# Designing a nanobody against a DUF559 domain-containing protein

The target is a DUF559 domain-containing protein from a Flavobacteriaceae bacterium, possibly one domain of a longer protein.

Target sequence: MRNRSQLELKFILLWKEVEGQPLCEEHRFHEKRKWRFDFAHIEAKVAIEIEGGIWNQSRHTKAVGYIKDCEKYNTALFNGWAVIRLPSHWITEEVLLSVKKLIEERCQTSTQNTGQAP

Starting nanobody: QVQLQESGGGLVQAGGSLRLSCKASGIILSLYLVTWYRQAPGKERELVALIDSSGLKLTVDSVKGRFTISRDNVQNTVYLEMNNLKPEDTAVYYCNAFDEDTDDEYWGQGTQVTVSS

Structure prediction before any mutation:
């Protein structure tokens, strides 16, 4: 098991505090690319990315990282994922309650579709 | 130069209480994510409690209700109040200060807590 970052640990503890749904860690969502989500609810297709070290990157590294992020997250969106990117100061009860609600709503919609459809 | 100094450890009987202190110089602790970790012999270091710059306090389930983290900004000190101590709480306790914007990290040297049955 990989060592978790301090921000990931903060997220995990707060997610427990708000009684968040079980999440899969380091989830791969693409057959060929090595892309991973820090945390994911697979049924709801909701992913959570913890964004640390933002202020330590050079301009060149930032531009390359931005292009790679666009590809990753746009691909996730085309595959039905809602990706929540959390900078450190957004790891808060209010934001996590909103993520919890999003997961709940997506699970209710999926359950209704399964019960009606095919 | 940044220094974190833990104090307040010691030997206590099961059911007893201790209050650990983490005093900082060179940084303002209220601007940091401050975490207490502990490490028992032969085990991995584990998170116990944290307090962030907004004042959010979180504790792990195994100590919830028994341990309380707090901060005194005037003294530039973070505390871990430990009540109803159990032998399984025996460990070296470490203070960590983490800058959530830069990922800079500082560790104290640790303070020994020993809980006898």
């Amino acid at each position: 098991m990989r060592n978790r970052s301090q921000l990931e640990l903060k997220f995990i503890l707060l997610w427990k505090e708000v009684e968040g749904q079980p999440l899969c860690e380091e989830h791969r969502f693409h057959e060929k690319r090595k892309w991973r989500f820090d945390f994911a609810h697979i049924e709801a297709k909701v992913a959570i990315e913890i964004e640390g070290g933002i202020w330590n990157q050079s301009r060149h590294t930032k531009a390359v990282g931005y292009i790679k992020d666009c590809e990753k997250y746009n691909t996730a969106l085309f595959n039905g994922w809602a990706v929540i990117r959390l900078p450190s100061h957004w790891i808060t009860e209010e934001v996590l309650l909103s993520v919890k609600k999003l997961i709940e709503e997506r699970c209710q919609t999926s359950t209704q579709n399964t019960g009606q459809a095919p | 130069q940044v220094q974190l100094q833990e104090s307040g450890g010691g030997l206590v009987q099961a059911g007893g209480s201790l209050r650990l202190s983490c005093k900082a110089s060179g940084i303002i602790l209220s601007l940091y994510l401050v975490t207490w970790y502990r490490q028992a012999p032969g085990k991995e270091r584990e998170l116990v409690a944290l307090i962030d710059s907004s004042g959010l306090k979180l504790t792990v389930d195994s100590v919830k209700g028994r341990f309380t983290i707090s901060r005194d900004n005037v003294q530039n000190t973070v505390y871990l109040e430990m009540n109803n101590l159990k032998p399984e709480d025996t460990a070296v306790y470490y203070c960590n200060a983490f800058d959530e914007d830069t990922d800079d990290e500082y560790w104290g040297q640790g303070t020994q807590v020993t809980v006898s049955s």

Nothing here was measured: the structures are models, and each effect was worked out by comparing how a structure prediction model scored the interfaces. Residues are numbered sequentially along each chain, not by an antibody scheme.

## CDR3 at the helix and the neighboring loop

Round 1 made the substitution Phe98Asn in the binder's CDR3. Phe98 had packed against Gln6 and Leu7, on a helix of the target. The modelled interaction became weaker, and the reference stayed as it was. Asn98 kept only a slight contact with target Gln6 and none with Leu7, while binder Leu33 lost its packing on target Lys10. A likely reason is that a small polar side chain gives Leu7 no greasy partner.

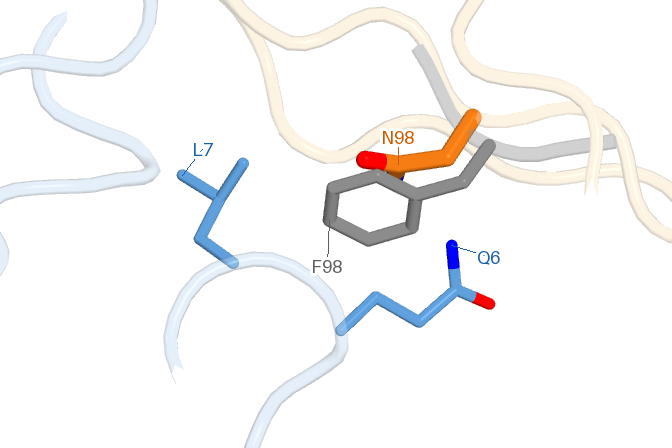
Close-up of Phe98Asn with target residues Gln6 and Leu7; the old side chain is gray, the new one orange and the target's residues blue. Dashes in these pictures mark polar contacts in a single prediction; some don't hold up in repeat predictions, and the text doesn't count them.

Round 2 tested Thr102Leu, further along CDR3. Thr102 had met the target's loop through a hydrogen bond from its own backbone to Asn56. The calculation placed the variant level with the reference, which was kept. Leu102 retained that backbone bond and added packing on target Trp55 and Asn56. Elsewhere, Leu33 lost its contact with Lys10, and Tyr37 its hydrogen bond to Gln6. The new hydrophobic contact may have been offset by these losses.

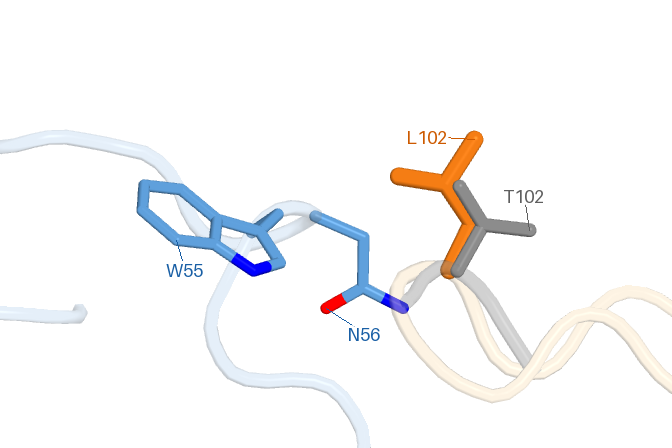
Close-up of Thr102Leu with target residues Trp55 and Asn56.

## CDR2 along the helix

Round 3 moved to CDR2 with Leu56Ile. Leu56 had packed against Leu14 on the target's helix. The substitution was disfavored by the calculation and was not carried forward. Ile56 lost Leu14 and made only a glancing contact with target Ile91, although binder Thr102 gained packing on Asn56. Since isoleucine is just as hydrophobic as leucine, the difference probably lies in its shape, which is branched closer to the backbone.

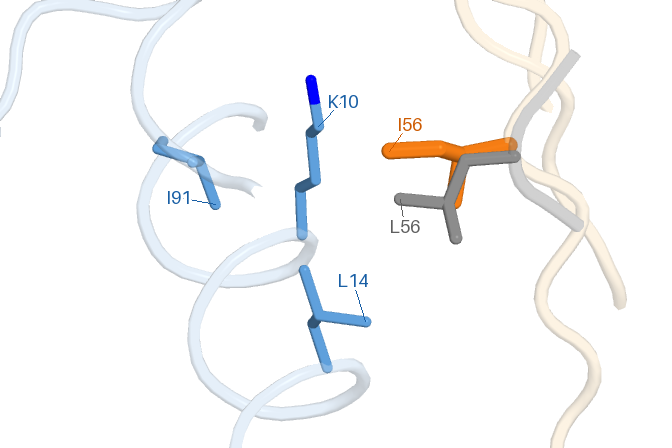
Close-up of Leu56Ile with target residues Lys10, Leu14 and Ile91.

Round 4 combined Leu58Glu + Phe98Ile + Asp103Ile. In the reference, Leu58 in CDR2 lay against target Leu13, Leu14 and Glu17; Phe98 covered Gln6 and Leu7; and Asp103 in CDR3 packed on Gly52 while its side chain hydrogen-bonded to the backbone of Gly53. The trio scored far below the reference, which remained in place. The model did not settle on a reliable placement, so no new contacts can be read. An acid at position 58 would sit poorly beside two leucines and the like-charged Glu17, which may have contributed, but the three effects cannot be separated.

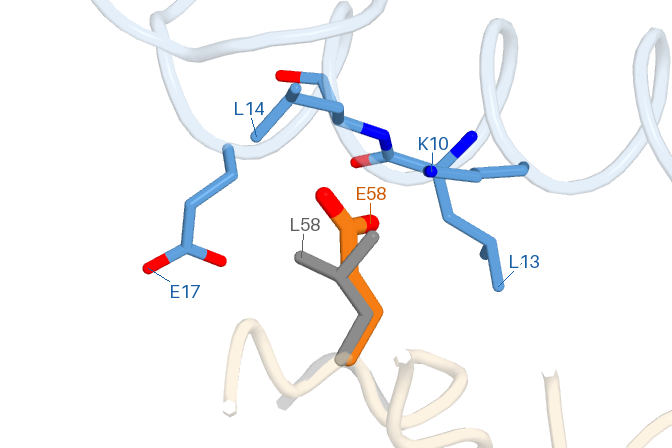
Close-up of Leu58Glu, laid onto the earlier design's pose, with target residues Lys10, Leu13, Leu14 and Glu17.

## CDR3 facing Gln6, Leu7 and Lys10

Round 5 returned to position 98 with Phe98Ala, again replacing the ring that rested on target Gln6 and Leu7. The variant scored below the reference and was set aside. Ala98 only grazed Gln6. Nearby, binder Glu100 lost its packing on Leu7 and its backbone hydrogen bond to Ser88. Alanine is nonpolar but small, so the likely problem is lost bulk.

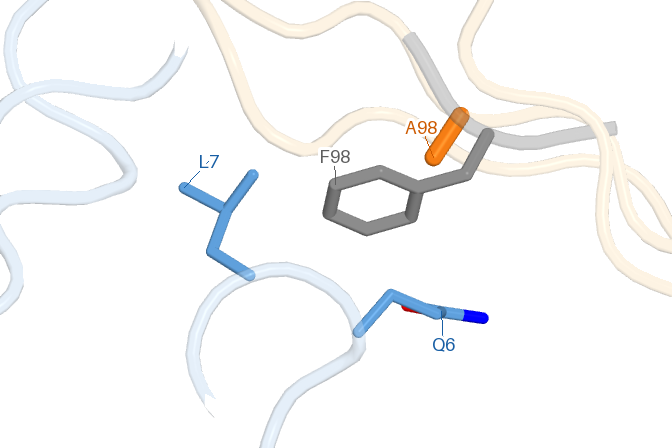
Close-up of Phe98Ala with target residues Gln6 and Leu7.

Round 6 tried Phe98Met at the same place, exchanging the aromatic ring for a long, flexible hydrophobic chain. The modelled interaction became stronger, and Phe98Met was carried into the reference. Met98 packed on target Leu7, though no longer on Gln6. Glu100 gained a side-chain hydrogen bond to Ser88 and packing on His89, but lost its contact with Leu7; Leu33 and Leu47 also gave up contacts, with Lys10 and Leu13 respectively. Methionine's flexibility may have let Glu100 settle better, though the contacts alone do not prove it.

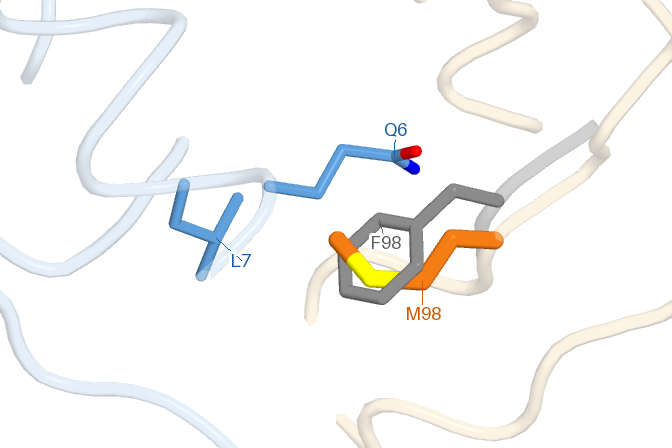
Close-up of Phe98Met with target residues Gln6 and Leu7.

Round 7 joined Met98Leu + Glu100Met + Glu105Gln. Met98 covered target Leu7. Glu100 formed a salt bridge with Lys10, hydrogen-bonded to Ser88 and packed on Ser88 and His89. Glu105 had only slight contact with Gln6. The combination was computed to be strongly unfavorable, leaving the reference unchanged. Leu98 still reached Leu7, and Gln105 gained a hydrogen bond to Gln6. Met100 kept its packing and bonded to Ser88 through its backbone, but it had no charge to pair with Lys10. That missing salt bridge is a plausible cause, not an isolated one.

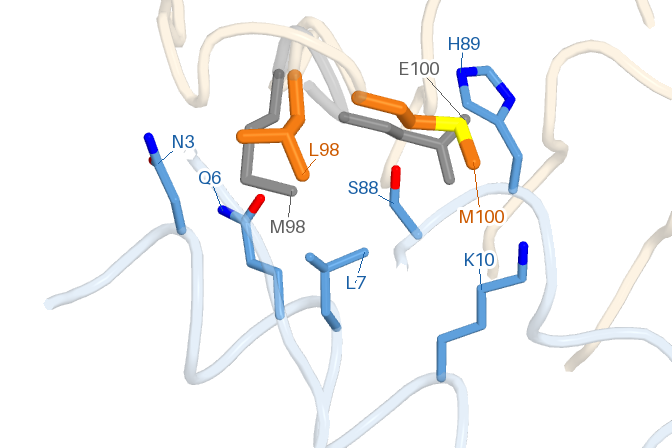
Close-up of Glu100Met and Met98Leu with target residues Asn3, Gln6, Leu7, Lys10, Ser88 and His89.

## The loops at the edges of the interface

Round 8 introduced Ser53Asn + Leu58Ile + Asp103Trp. Ser53, in CDR2, had brushed target His89; Leu58 packed on Leu13 and Leu14; Asp103 packed on Gly52 and Gly53 and hydrogen-bonded to the backbone of Gly53. The modelled interaction became much weaker, so none of the three was kept. With no trustworthy placement for the variant, its contacts cannot explain the drop. Tryptophan's bulk could be hard to fit where aspartate had been, but that is only one possibility among three changes.

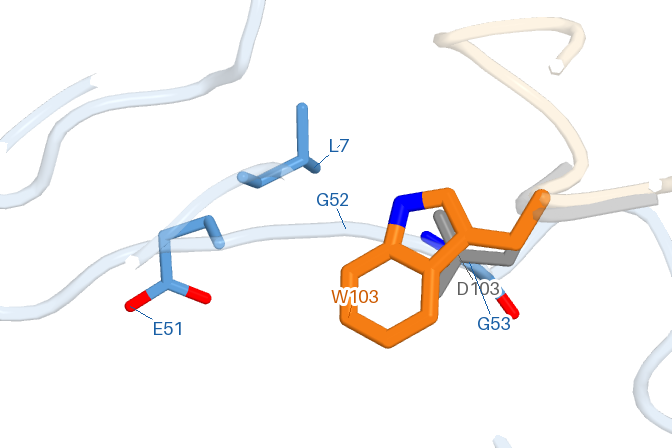
Close-up of Asp103Trp with target residues Leu7, Glu51, Gly52 and Gly53.

Round 9 tested Ser30Arg + Leu31Asn + Asp103Glu. Ser30 and Leu31, both in CDR1, had no steady contact with the target, while Asp103 had the glycine contacts just described. This set was favored by the calculation, and all three substitutions entered the reference. Arg30 and Asn31 still made no steady contact. Glu103 kept its packing on target Gly52 and Gly53 but lost the hydrogen bond to Gly53, and Asp101 lost a backbone bond with Trp55. The contacts therefore do not explain the gain, and no single substitution can be credited.

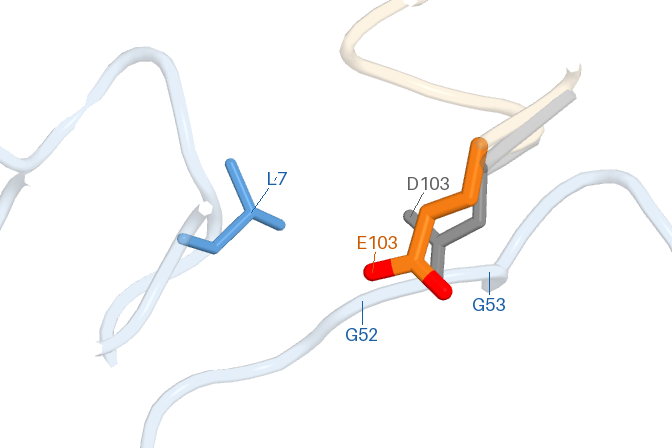
Close-up of Asp103Glu with target residues Leu7, Gly52 and Gly53.

## CDR1 and CDR3 around Gln6 and Lys10

Round 10 put together Thr35Val + Glu100Asp + Thr102Gly. Thr35 in CDR1 lightly touched target Gln6, Glu100 held Lys10, Ser88 and His89, and Thr102 had light contacts with Gly53, Trp55 and Asn56. The variant scored far below the reference, which stood. Val35 packed on Gln6, but Asp100 kept only a faint contact with Ser88, and Gly102 one with Asn56. Asp101 also lost its hydrogen bond to His89. Aspartate has the same charge as glutamate but a shorter side chain, which may be why the link to Lys10 disappeared.

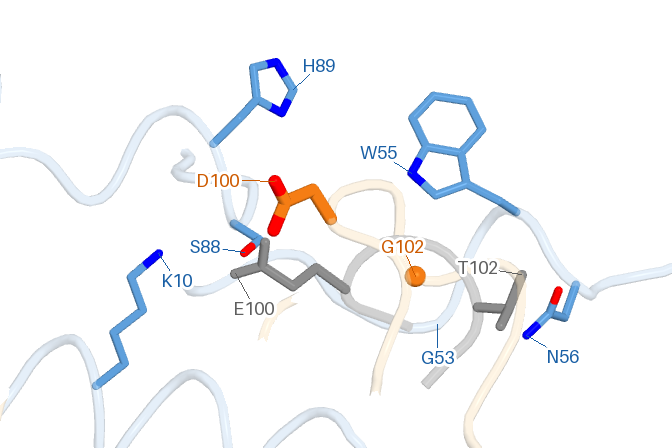
Close-up of Glu100Asp and Thr102Gly with target residues Lys10, Gly53, Trp55, Asn56, Ser88 and His89.

Round 11 made Leu33Gly + Thr35Val + Leu50Ile. Leu33 in CDR1 packed on target Gln6, where Thr35 made slight contact; Leu50 in CDR2 packed on Lys10. The set was computed to be unfavorable, and the reference was retained. Gly33 offered only a backbone hydrogen bond to Gln6, whereas Val35 packed there and Ile50 spread over Leu9, Lys10 and Leu13. Tyr37 let go of Gln6 for Leu9, and Glu100 lost its hydrogen bond to Ser88. Removing the Leu33 side chain may have cost more than the added packing returned, but the changes were not separated.

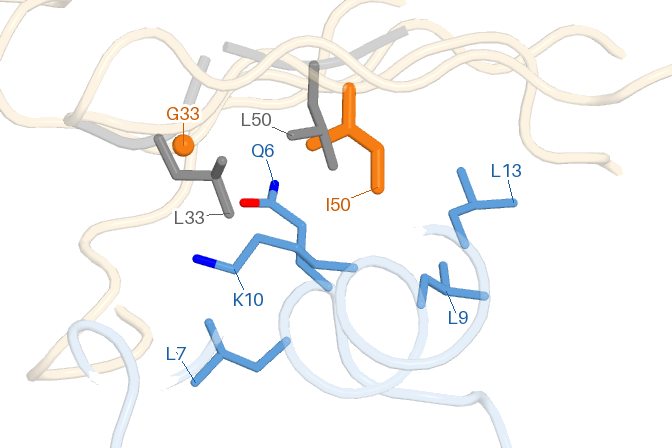
Close-up of Leu50Ile and Leu33Gly with target residues Gln6, Leu7, Leu9, Lys10 and Leu13.

## Position 100 beside Lys10, Ser88 and His89

Round 12 changed one residue, Glu100Arg, replacing the acid that bridged to target Lys10, hydrogen-bonded to Ser88 and packed on Ser88 and His89. The modelled interaction became far weaker, so Glu100 stayed. Arg100 kept packing on His89 and made a backbone hydrogen bond to Ser88, but the salt bridge was gone. Placing a positive charge near Lys10 probably replaced attraction with repulsion.

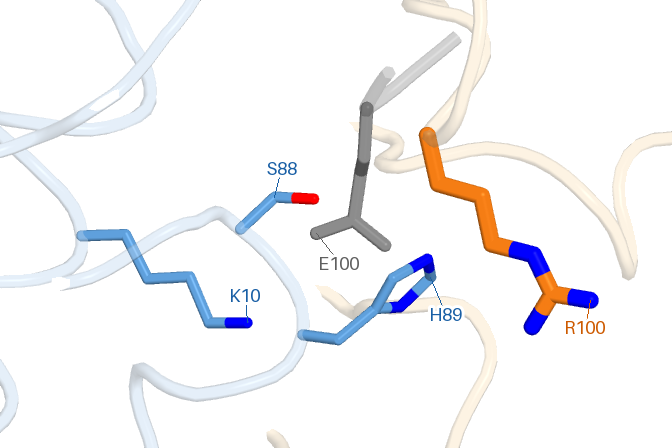
Close-up of Glu100Arg with target residues Lys10, Ser88 and His89.

Round 13 tried Glu100Leu against the same three target residues, substituting an uncharged, hydrophobic side chain. It was disfavored by the calculation, though less severely than the arginine, and the reference did not change. Leu100 still packed on Ser88 and His89 and bonded to Ser88 through its backbone. What it lacked was the charge to pair with Lys10, the likeliest reason for the loss.

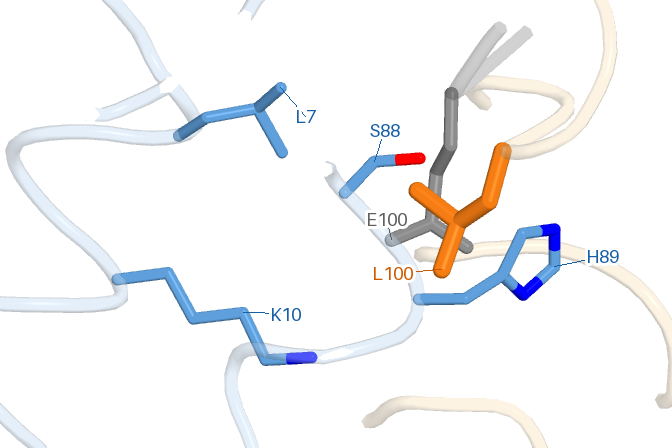
Close-up of Glu100Leu with target residues Leu7, Lys10, Ser88 and His89.

## CDR1, CDR2 and the reach of CDR3

Round 14 combined Asn31Leu + Val34Thr + Met98Ala. The two CDR1 residues, Asn31 and Val34, had no steady target contact; Met98 packed on Gln6 and Leu7. The variant scored below the reference and was dropped. Leu31 and Thr34 remained without steady contact, and Ala98 just reached Gln6. New contacts elsewhere, including a hydrogen bond from Asp104 to Asn56, did not make up the difference. Lost bulk at position 98 is a reasonable inference, but the CDR1 changes may also have mattered.

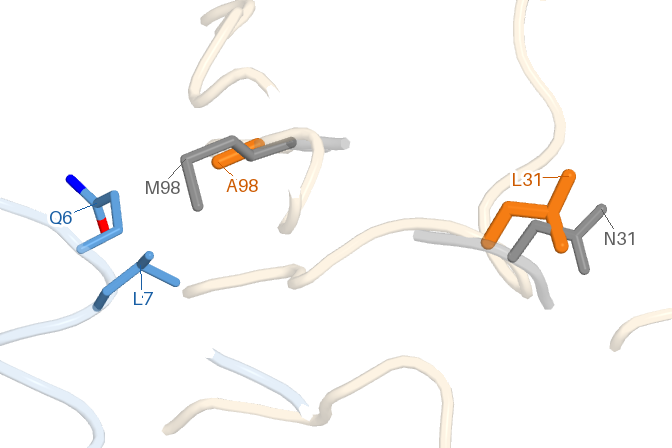
Close-up of Met98Ala and Asn31Leu with target residues Gln6 and Leu7.

Round 15 brought in Leu50Ile + Leu56Tyr + Asp101Glu. Leu50 packed on target Lys10 and Leu56 on Leu14, while Asp101 in CDR3 hydrogen-bonded to Trp55 and His89 and packed on Trp55. The calculation strongly disfavored the trio, and the reference held. Ile50 added Leu13 to its contacts and Tyr56 kept Leu14, but Glu101 retained only the packing on Trp55. Glu100 also lost its salt bridge with Lys10. These polar losses plausibly outweighed the hydrophobic contacts, without showing which substitution was responsible.

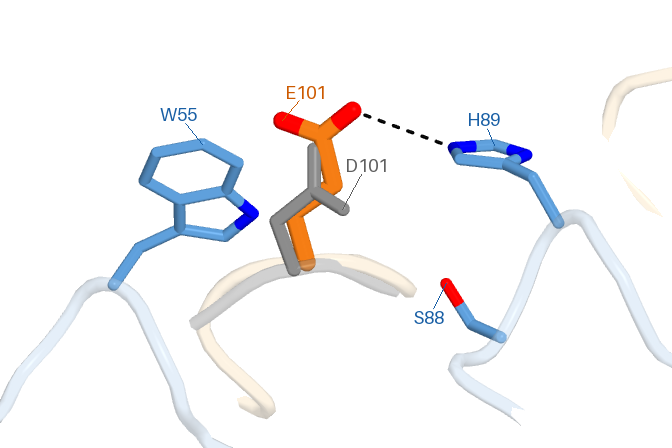
Close-up of Asp101Glu with target residues Trp55, Ser88 and His89.

Round 16 tested Thr102Leu + Glu103His + Asp104Ser, all in CDR3. Thr102 lightly touched target Gly53, Trp55 and Asn56; Glu103 packed on Gly52 and Gly53; Asp104 brushed Asn56. The result was nearly indistinguishable from the reference, which was kept. Leu102 packed on Trp55 and made a backbone hydrogen bond to Asn56, His103 added a hydrogen bond to the backbone of Gly53, and Ser104 stayed at the margin. The extra contacts brought no clear computed benefit, and the model does not show why.

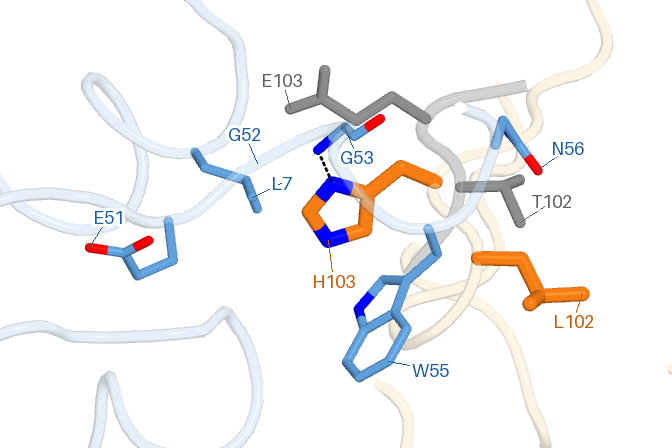
Close-up of Glu103His and Thr102Leu with target residues Leu7, Glu51, Gly52, Gly53, Trp55 and Asn56.

Round 17 isolated position 103 with Glu103Leu, where glutamate packed on target Gly52 and Gly53. The modelled strength was practically unchanged, and Glu103 remained. Leu103 kept both glycines and added packing on Leu7. Neither the lost charge nor the added hydrophobic contact shifted the balance noticeably, which suggests that this edge tolerates different side chains.

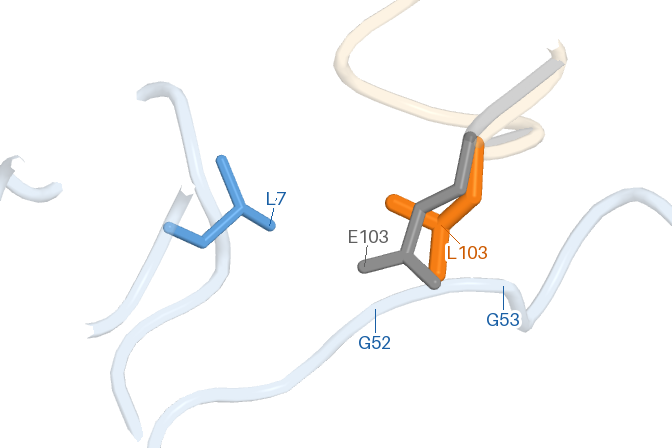
Close-up of Glu103Leu with target residues Leu7, Gly52 and Gly53.

Round 18 made Leu50Lys + Leu56Tyr + Glu100Pro. Leu50 packed on target Lys10, Leu56 packed on Leu14, and Glu100 supplied the salt bridge to Lys10 and the contacts with Ser88 and His89. The combination was computed to be highly unfavorable and was not adopted. Its placement was too uncertain for new contacts to be described. Adding a lysine near Lys10 while removing the acid that paired with it would be expected to hurt, though the share of each change is unknown.

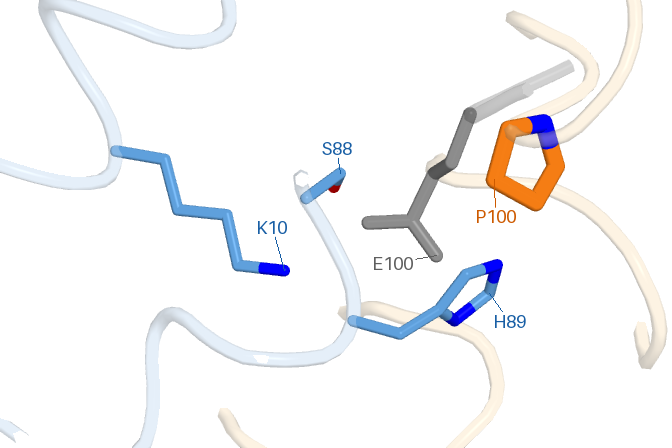
Close-up of Glu100Pro, laid onto the earlier design's pose, with target residues Lys10, Ser88 and His89.

## The resulting interface

The best design overall was the reference set in round 9. It carries Ser30Arg + Leu31Asn + Phe98Met + Asp103Glu and is predicted to interact far more strongly than the starting nanobody, with moderate confidence in the modelled interface.

Final nanobody: QVQLQESGGGLVQAGGSLRLSCKASGIILRNYLVTWYRQAPGKERELVALIDSSGLKLTVDSVKGRFTISRDNVQNTVYLEMNNLKPEDTAVYYCNAMDEDTEDEYWGQGTQVTVSS

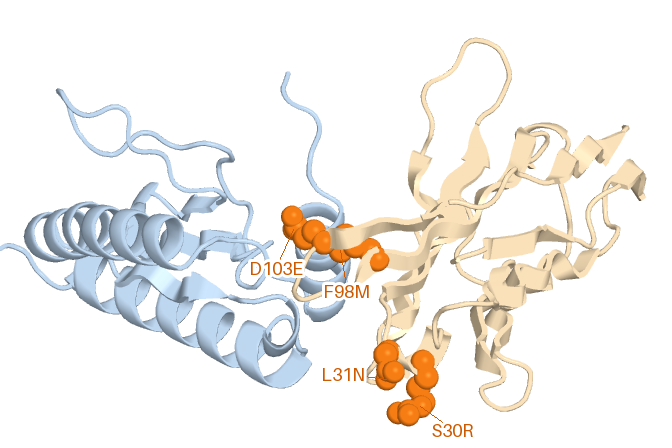
The whole final complex, with the target pale blue, the binder pale orange and the side chains that differ from the start shown as orange spheres.

## What this target wants from a binder

The predictions favor a hydrophobic center flanked by well-placed charges. Position 98 should carry a sizable hydrophobic side chain against target Gln6 and Leu7. Methionine scored above phenylalanine, while asparagine and alanine each scored below it when tested alone. Isoleucine and leucine appeared only in losing combinations, so they remain unresolved.

Position 100 calls for glutamate, which pairs with target Lys10 and also reaches Ser88 and His89. Arginine and leucine both weakened the modelled interaction on their own, arginine more so. Keeping a backbone bond to Ser88 did not rescue either. Aspartate, methionine and proline also failed, but in company.

In CDR2, leucine at position 56 suits target Leu14 better than isoleucine does. Leucines at 50 and 58 are sensible to keep, although their replacements were tested only in mixed sets. The same caution applies to Leu33 and Asp101.

Positions 102 and 103 look more forgiving: leucine at either one left the prediction about level. The benefit of round 9 cannot be assigned among positions 30, 31 and 103. Tyr37 and Asn96 at Gln6, and the salt bridges from Asp52 to Lys10, Asp61 to Lys16 and Lys64 to Glu17, were never varied; they are modelled contacts worth preserving, not tested requirements.

Above all, the predictions advise against positive charge facing Lys10 and against small or polar side chains over Leu7. They also warn that gaining contacts is not enough: several variants did so without scoring above the reference.